# Side-chain swaps in a minibinder against FosB

The starting design is a 92-residue helical minibinder that rests its second and third helices against the metallothiol transferase FosB from Bacillales.

Target sequence: MILGINHLTFSVQNLNDSVDFYVKNLDAKLLYLEKKTAYLELAGIWIALNQEDIPRNEIKFSYTHTAFTIKEEEVQFWYNKLTQNNVKILNGRKRHSEERRSIYFEDPDGHKLELHTGTMKERINFYEKKT

Starting design: GKKLSLYELKKKAEKLARKAFKELKKDLKEFPGNENLKQFKSLLKRYMKKAAAAKKNGNESEFLTAYRMFINYYEPYRDIAARIRRESQQQQ

A model of the two together, with the target as the first chain:
């Protein structure tokens, strides 16, 4: 039986810049660091960063993203923190209040990240009402 | 709660930096080819340079940010250096 997410791995161009990004902006904890690999803990999740010299264009064009949960009352705090640190905030579309709130942004390599306050059950209930 | 003056924070940061780089010098002398220790030296130097520049420019906000990042890297440095030393002793 699959028991959960073991870890997420991100390919990065510059290891130290990416470690800085996750530690500074998302409060990740650095637990392991070698020449081309770092392990972070973020909200109890193992995040692996692997430095690779590869093209990054496909990352930037993909909708593929990772979403982390935050509390509704913390949305403005996180938005202010990310903007004050010059993190690239992606434009979100207007949402119905039942879709909850999200902040979309990018890491240094263009990996798409999201902070989201809602649950899957809430989203399904909202869409079923519209049909 | 207790709030340190900017002067006291700058003194505390300078003292921590001297301690950290003394420890790094000893660790790199014991493990001269260790890439993890070299990377921590680079990260810690980066934020001490940022703190020094912020101090020179009178920018309290940038100084506090740089000092917090220095602490955020100093703590895992100590844990990782201890692990490196323990693993070296186990191979003996």
């Amino acid at each position: 039986m699959i028991l959960g997410i073991n870890h997420l791995t991100f390919s990065v161009q510059n290891l130290n810049d990416s470690v800085d990004f996750y530690v500074k902006n998302l409060d990740a904890k650095l637990l392991y660091l070698e020449k081309k690999t770092a392990y972070l803990e973020l909200a109890g999740i193992w995040i692996a960063l692997n430095q690779e010299d590869i093209p990054r264009n496909e990352i930037k064009f993909s909708y593929t993203h990772t979403a982390f949960t935050i509390k509704e009352e913390e949305v403005q705090f996180w938005y202010n923190k990310l903007t004050q640190n010059n993190v690239k905030i992606l434009n979100g579309r207007k949402r119905h209040s039942e879709e909850r709130r999200s902040i979309y942004f990018e890491d240094p390599d263009g990996h798409k990240l999201e902070l989201h306050t809602g649950t899957m059950k809430e989203r399904i209930n909202f869409y079923e009402k519209k049909t | 709660g207790k709030k340190l003056s900017l002067y006291e924070l700058k003194k505390k940061a300078e003292k921590l930096a001297r301690k950290a780089f003394k420890e790094l010098k000893k660790d790199l002398k014991e493990f001269p080819g260790n890439e993890n220790l070299k990377q921590f030296k680079s990260l810690l130097k980066r934020y001490m340079k940022k703190a020094a520049a912020a101090k020179k420019n009178g920018n309290e906000s940038e100084f506090l940010t740089a000092y917090r990042m220095f602490i955020n890297y100093y703590e895992p440095y100590r844990d990782i250096a201890a692990r490196i030393r323990r693993e070296s002793q186990q191979q003996q």

Binder helix 2 lays N36, Q39, F40 and L43 against target L33, with E35 and Q39 reaching the loop at target K35. Further along, binder R46 and Y47 meet target D20. From helix 3, M69, N72, Y73, P76 and I80 cover a largely nonpolar patch formed by target V19, V23, K24, L30 and L31.

All structures and outcomes described here are computed, and none comes from an experiment. Each candidate carries swaps in the binder and is compared with the working design, the best one so far.

## N36R + Q39A + F40W + R83L

Predicted affinity decreases, and the candidate has no reliable pose. Alanine cannot make the hydrogen bonds from Q39 to the backbone of target E34 and K35, and tryptophan may crowd target L30 and L33, where F40 sits. No swap can be blamed individually.

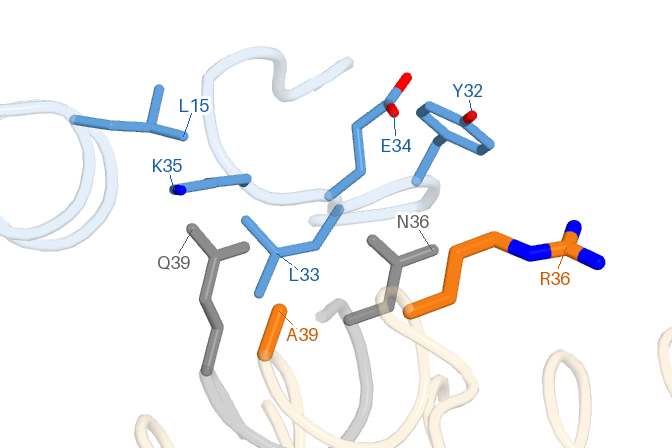
Q39A and N36R near target L33, E34 and K35, with old side chains gray, new ones orange and target residues blue. Here and below, any dashes link polar atoms that lie close in one sampled model; the text goes by what most predictions agree on, which may be fewer bonds.

## F40M + R46Q + Y73K + I80A

This candidate is expected to be a weaker binder, and its placement is uncertain. It gives up the aromatic rings on target L30, the salt bridges from R46 to target D17 and D20, and most of the side chain touching target L31. Any of these losses could matter.

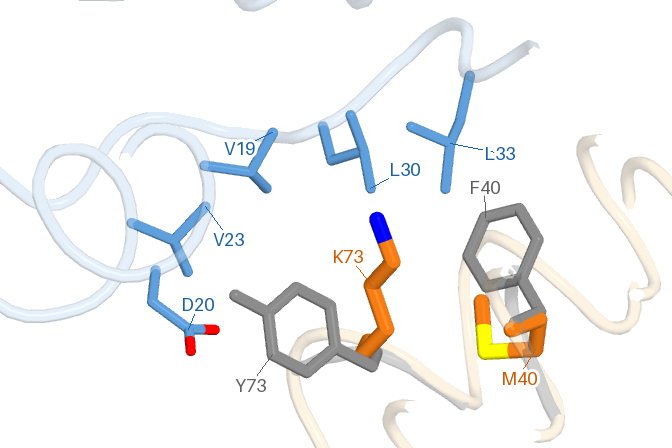
Y73K and F40M, overlaid on the earlier pose, with target V19, D20, V23, L30 and L33.

## M69L

Predicted affinity decreases with this single swap. M69 lies against target K24, whereas the leucine version finds no dependable pose. Both side chains are hydrophobic and similar in size, and the contacts do not explain the drop.

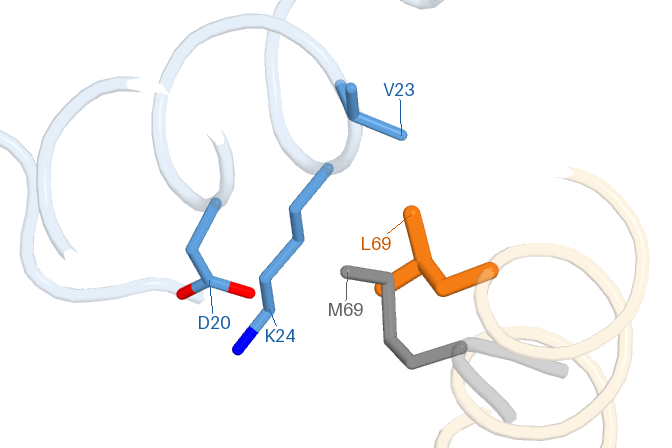
M69L beside target D20, V23 and K24.

## M69L + Y73F

Weaker binding is again predicted, with no convincing pose. Phenylalanine keeps the ring that covers target V19, V23 and L30 but lacks the hydroxyl for bonding to target D20. Since M69L is unfavorable alone, the cost of Y73F is unclear.

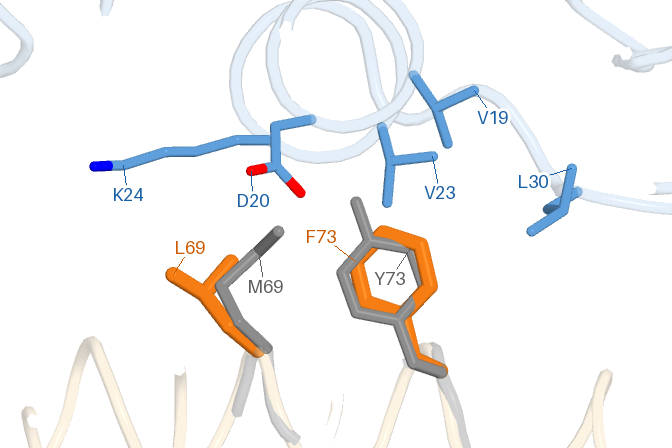
Y73F and M69L, overlaid on the earlier pose, with target V19, D20, V23, K24 and L30.

## S42L

Predicted affinity is essentially unchanged. S42 only grazes target N16, and leucine makes no lasting contact. Binder N36 also leaves target L33, and Q39 loses its bond to the target E34 backbone, at no evident cost. The swap is not kept.

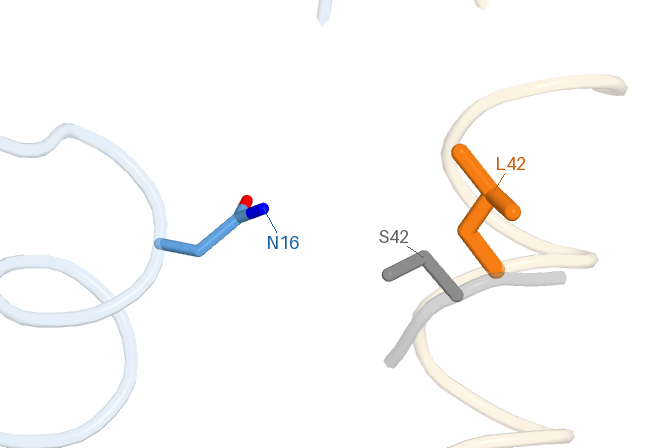
S42L near target N16.

## R46Y + R83H

The pair is expected to make a weaker binder, and the complex is poorly defined. Tyrosine cannot replace the charge that R46 offers target D17 and D20. That seems the likelier cause, since R83 only brushes target L31 and Y32, but the swaps are not separated.

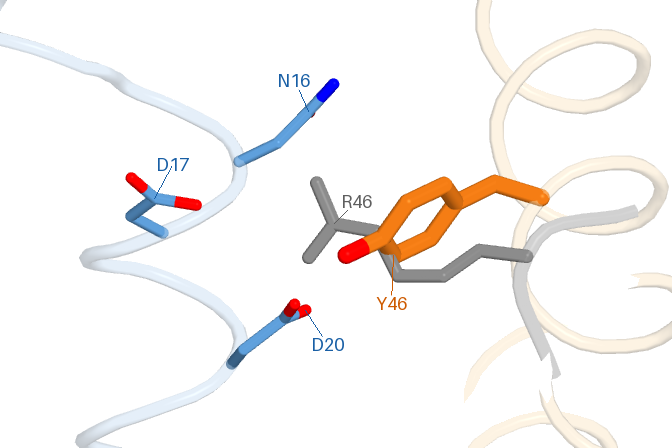
R46Y with target N16, D17 and D20.

## Y47H + Y73Q

Predicted affinity decreases, and no clear pose emerges. Both tyrosines hydrogen-bond to target D20, and their shorter replacements may not reach it. Glutamine also offers less nonpolar surface to target V19, V23 and L30.

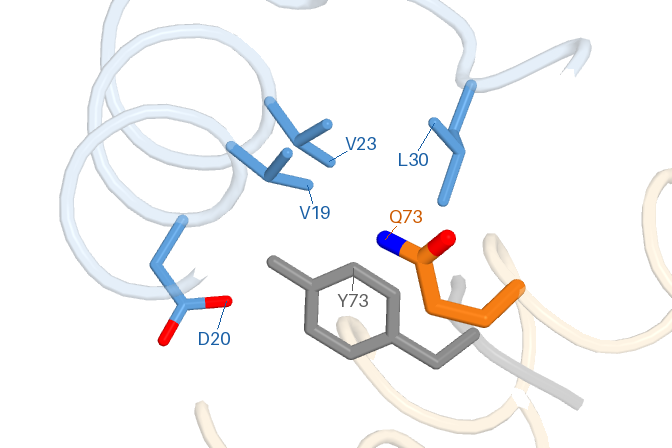
Y73Q facing target V19, D20, V23 and L30.

## Q39R + M69W + Y73F + I80M

A weaker binder is expected here, without a trustworthy pose. Arginine replaces the glutamine bonded to the target loop and may be repelled by target K35. Helix 3 meanwhile gains bulk near target K24, loses a hydroxyl at target D20 and changes shape over target L31, so the cause remains open.

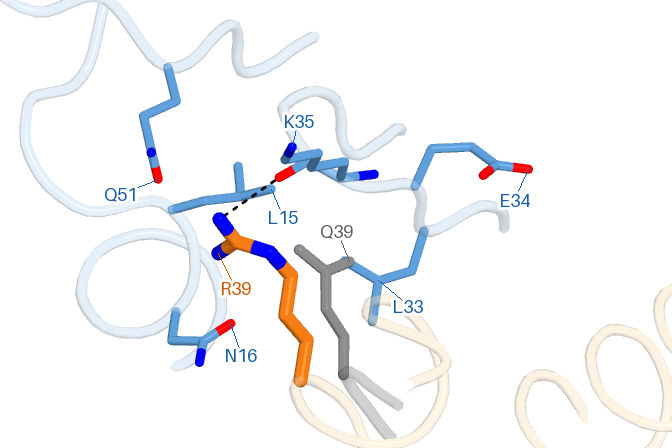
Q39R among target N16, L33, E34 and K35.

## E35R + F40M

Predicted affinity decreases, and the binder's position becomes uncertain. E35R puts a positive charge beside target K35, while F40M exchanges the flat ring on target L30 and L33 for a flexible chain. Either could be responsible.

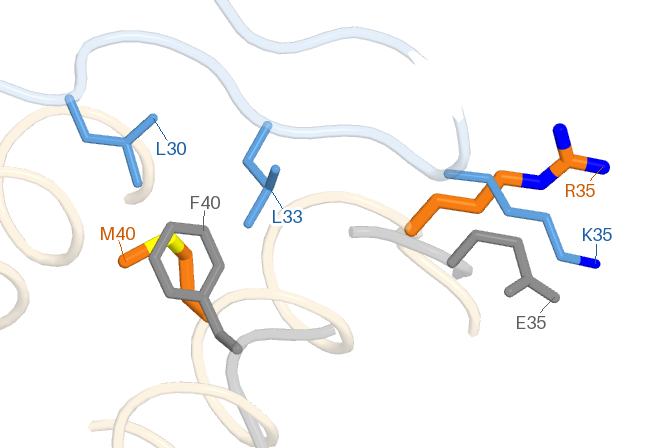
F40M and E35R with target L30, L33 and K35.

## S42N

Predicted affinity holds about level. Asparagine forms no persistent contact with target N16, and binder N36 and Q39 lose the same contacts as with S42L. Polar and nonpolar replacements behave alike, suggesting that this position contributes little, and serine stays.

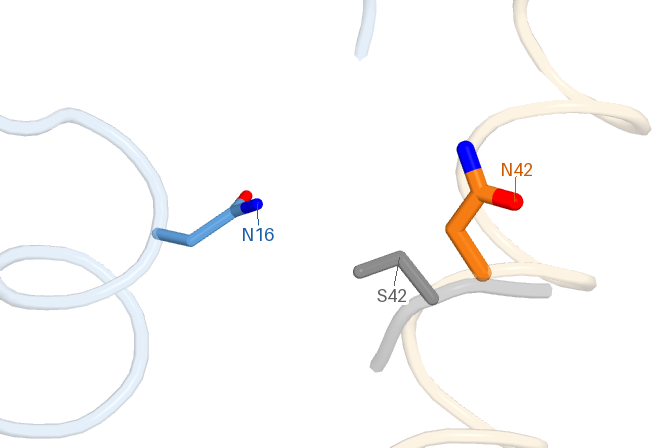
S42N near target N16.

## Y47I + N72D

This combination is expected to be a weaker binder and lacks a settled pose. Isoleucine cannot hydrogen-bond to target D20 as Y47 does. N72D places a charge against nonpolar target V23, which may add to the penalty.

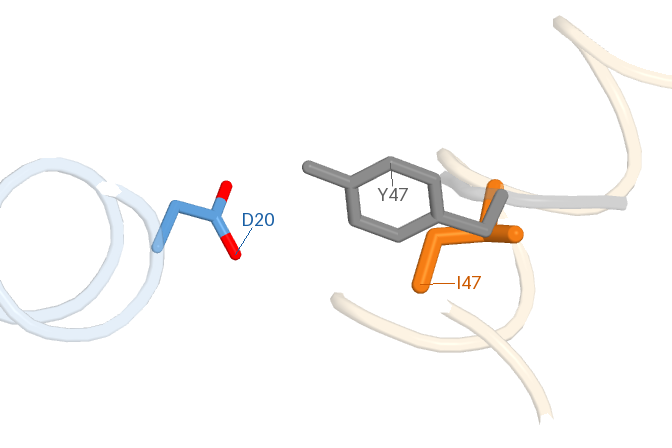
Y47I, overlaid on the earlier pose, with target D20.

## N36R + Y73H

Predicted affinity decreases, with no credible pose. Arginine brings a long, charged chain to the N36 site on target L33. Histidine is smaller and more polar than Y73 and probably covers target V19, V23 and L30 less well, though its effect is not isolated.

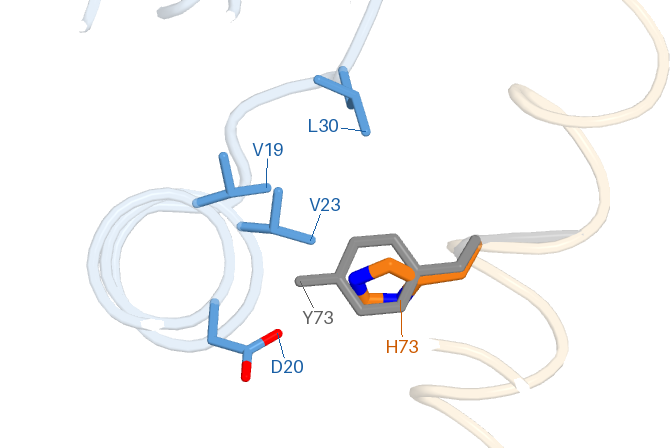
Y73H, overlaid on the earlier pose, with target V19, D20, V23 and L30.

## Y47K

Predicted affinity increases. The tyrosine's hydrogen bond and packing at target D20 give way to a salt bridge, so a long, positive side chain appears to suit this aspartate. Histidine and isoleucine, tried here alongside other swaps, lack that reach and firm charge.

Neighboring contacts shift as well. Binder R46 gains a hydrogen bond to target N16 and loses its salt bridge to target D17, while M69 now touches target D20. Binder N36 leaves target L33, and Q39 loses its bond to the target E34 backbone. This candidate becomes the working design.

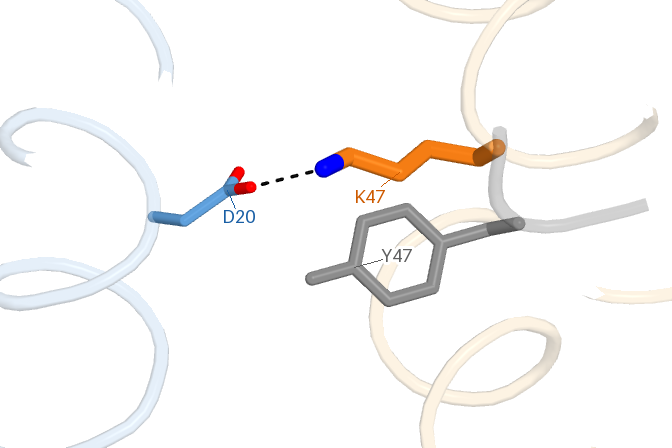
Y47K beside target D20.

## D79W

There is no appreciable change in predicted affinity. A salt bridge from D79 to target K29 is traded for tryptophan packing on target L31, and the two seem to be of similar value. The working design keeps D79.

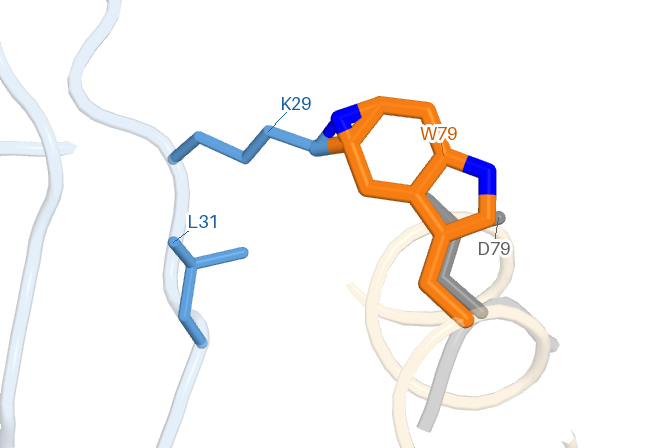
D79W with target K29 and L31.

## T65D + R68F

The candidate is expected to be a stronger binder. T65 hardly reaches target K24, whereas aspartate lies against it and forms a salt bridge. Neither arginine nor phenylalanine at binder position 68 holds a consistent contact here. The new charge pair is the most visible explanation, although removing the arginine's positive charge near target K24 could also help. Both swaps are carried forward.

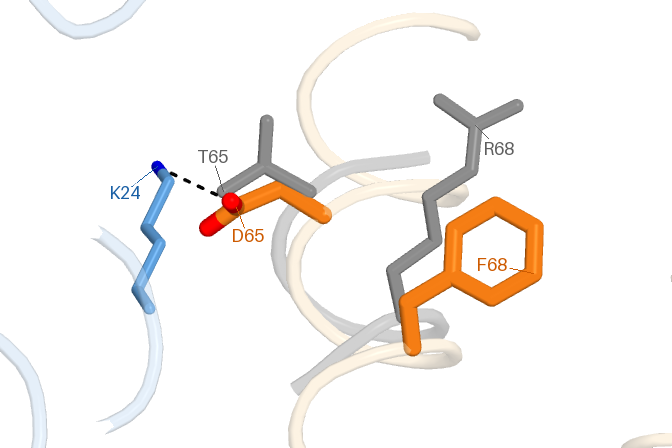
T65D and R68F near target K24.

## N36M + R46Y + M69I + P76R

Predicted affinity decreases sharply. In the working design, N36 touches target Y32 and hydrogen-bonds to the target L33 backbone; methionine retains only the Y32 contact. Y46 loses the hold of R46 on target N16. Where M69 spans target D20, V23 and K24, isoleucine reaches only V23. R76 still touches target L30, as proline does, but binder E35 loses contact with target E34. The drop may reflect several of these losses together.

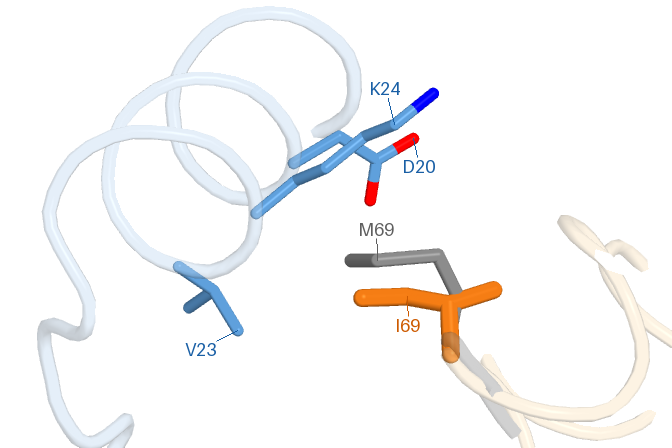
M69I with target D20, V23 and K24.

## K15V + M69L + P76S + Q91A

Predicted affinity increases greatly, and all these swaps are kept. S76 preserves the contact with target L30 and adds a hydrogen bond to its backbone, which proline cannot donate. Serine may also relieve the strain of a proline within helix 3. L69 covers target D20, V23 and K24 just as methionine does, and binder positions 15 and 91 make no regular target contact before or after.

P76S is a plausible contributor, but it is not tested alone. M69L is unfavorable in the starting design, so its effect may depend on the surrounding residues, or the other swaps may outweigh it.

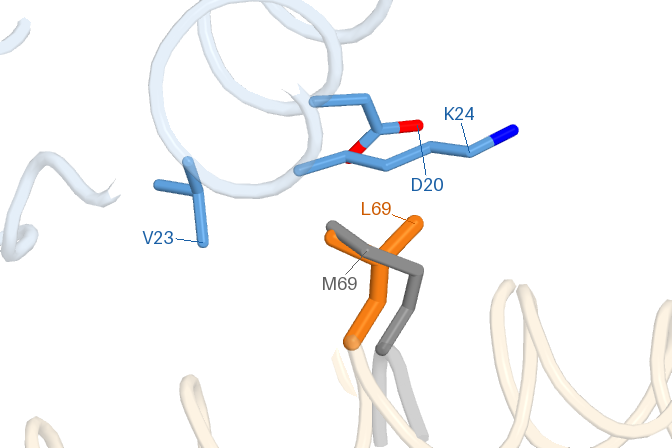
M69L against target D20, V23 and K24.

## The final design

The best design overall carries K15V + Y47K + T65D + R68F + M69L + P76S + Q91A. It is expected to be a much stronger binder than the starting design, and its interface is modelled with confidence.

Final design: GKKLSLYELKKKAEVLARKAFKELKKDLKEFPGNENLKQFKSLLKRKMKKAAAAKKNGNESEFLDAYFLFINYYESYRDIAARIRRESQQAQ

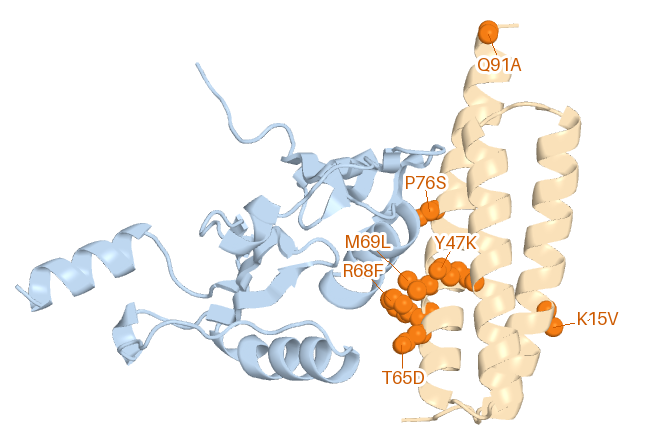
The whole final complex, with the target pale blue, the binder pale orange and side chains that differ from the start as orange spheres.

## What FosB wants from a binder

The predictions favor a nonpolar core bordered by complementary charges. Binder F40 and L43 cover target L33, Y73 covers target V19, V23 and L30, and I80 rests on target L31. Binder F68, L69 and N72 also gather around target V23 in the final model. Around this core, the favored charges are lysine at binder position 47 for target D20 and aspartate at 65 for target K24. Binder D79 pairs with target K29, although tryptophan does about as well.

Neutral polar side chains supply hydrogen bonds: binder N36 to the target L33 backbone, S76 to the target L30 backbone, and Y73 to target D20. Binder Q39 lies along target L33, E34 and K35, while position 42 appears to offer little.

The predictions disfavor candidates that replace F40 or Y73, remove R46, or put arginine near the target loop at binder positions 35, 36 or 39. Those warnings all come from combined swaps, so they apply less firmly to any single residue. Position 69 is best judged together with its neighbors, since leucine appears both in weaker candidates and in the design with the highest predicted affinity.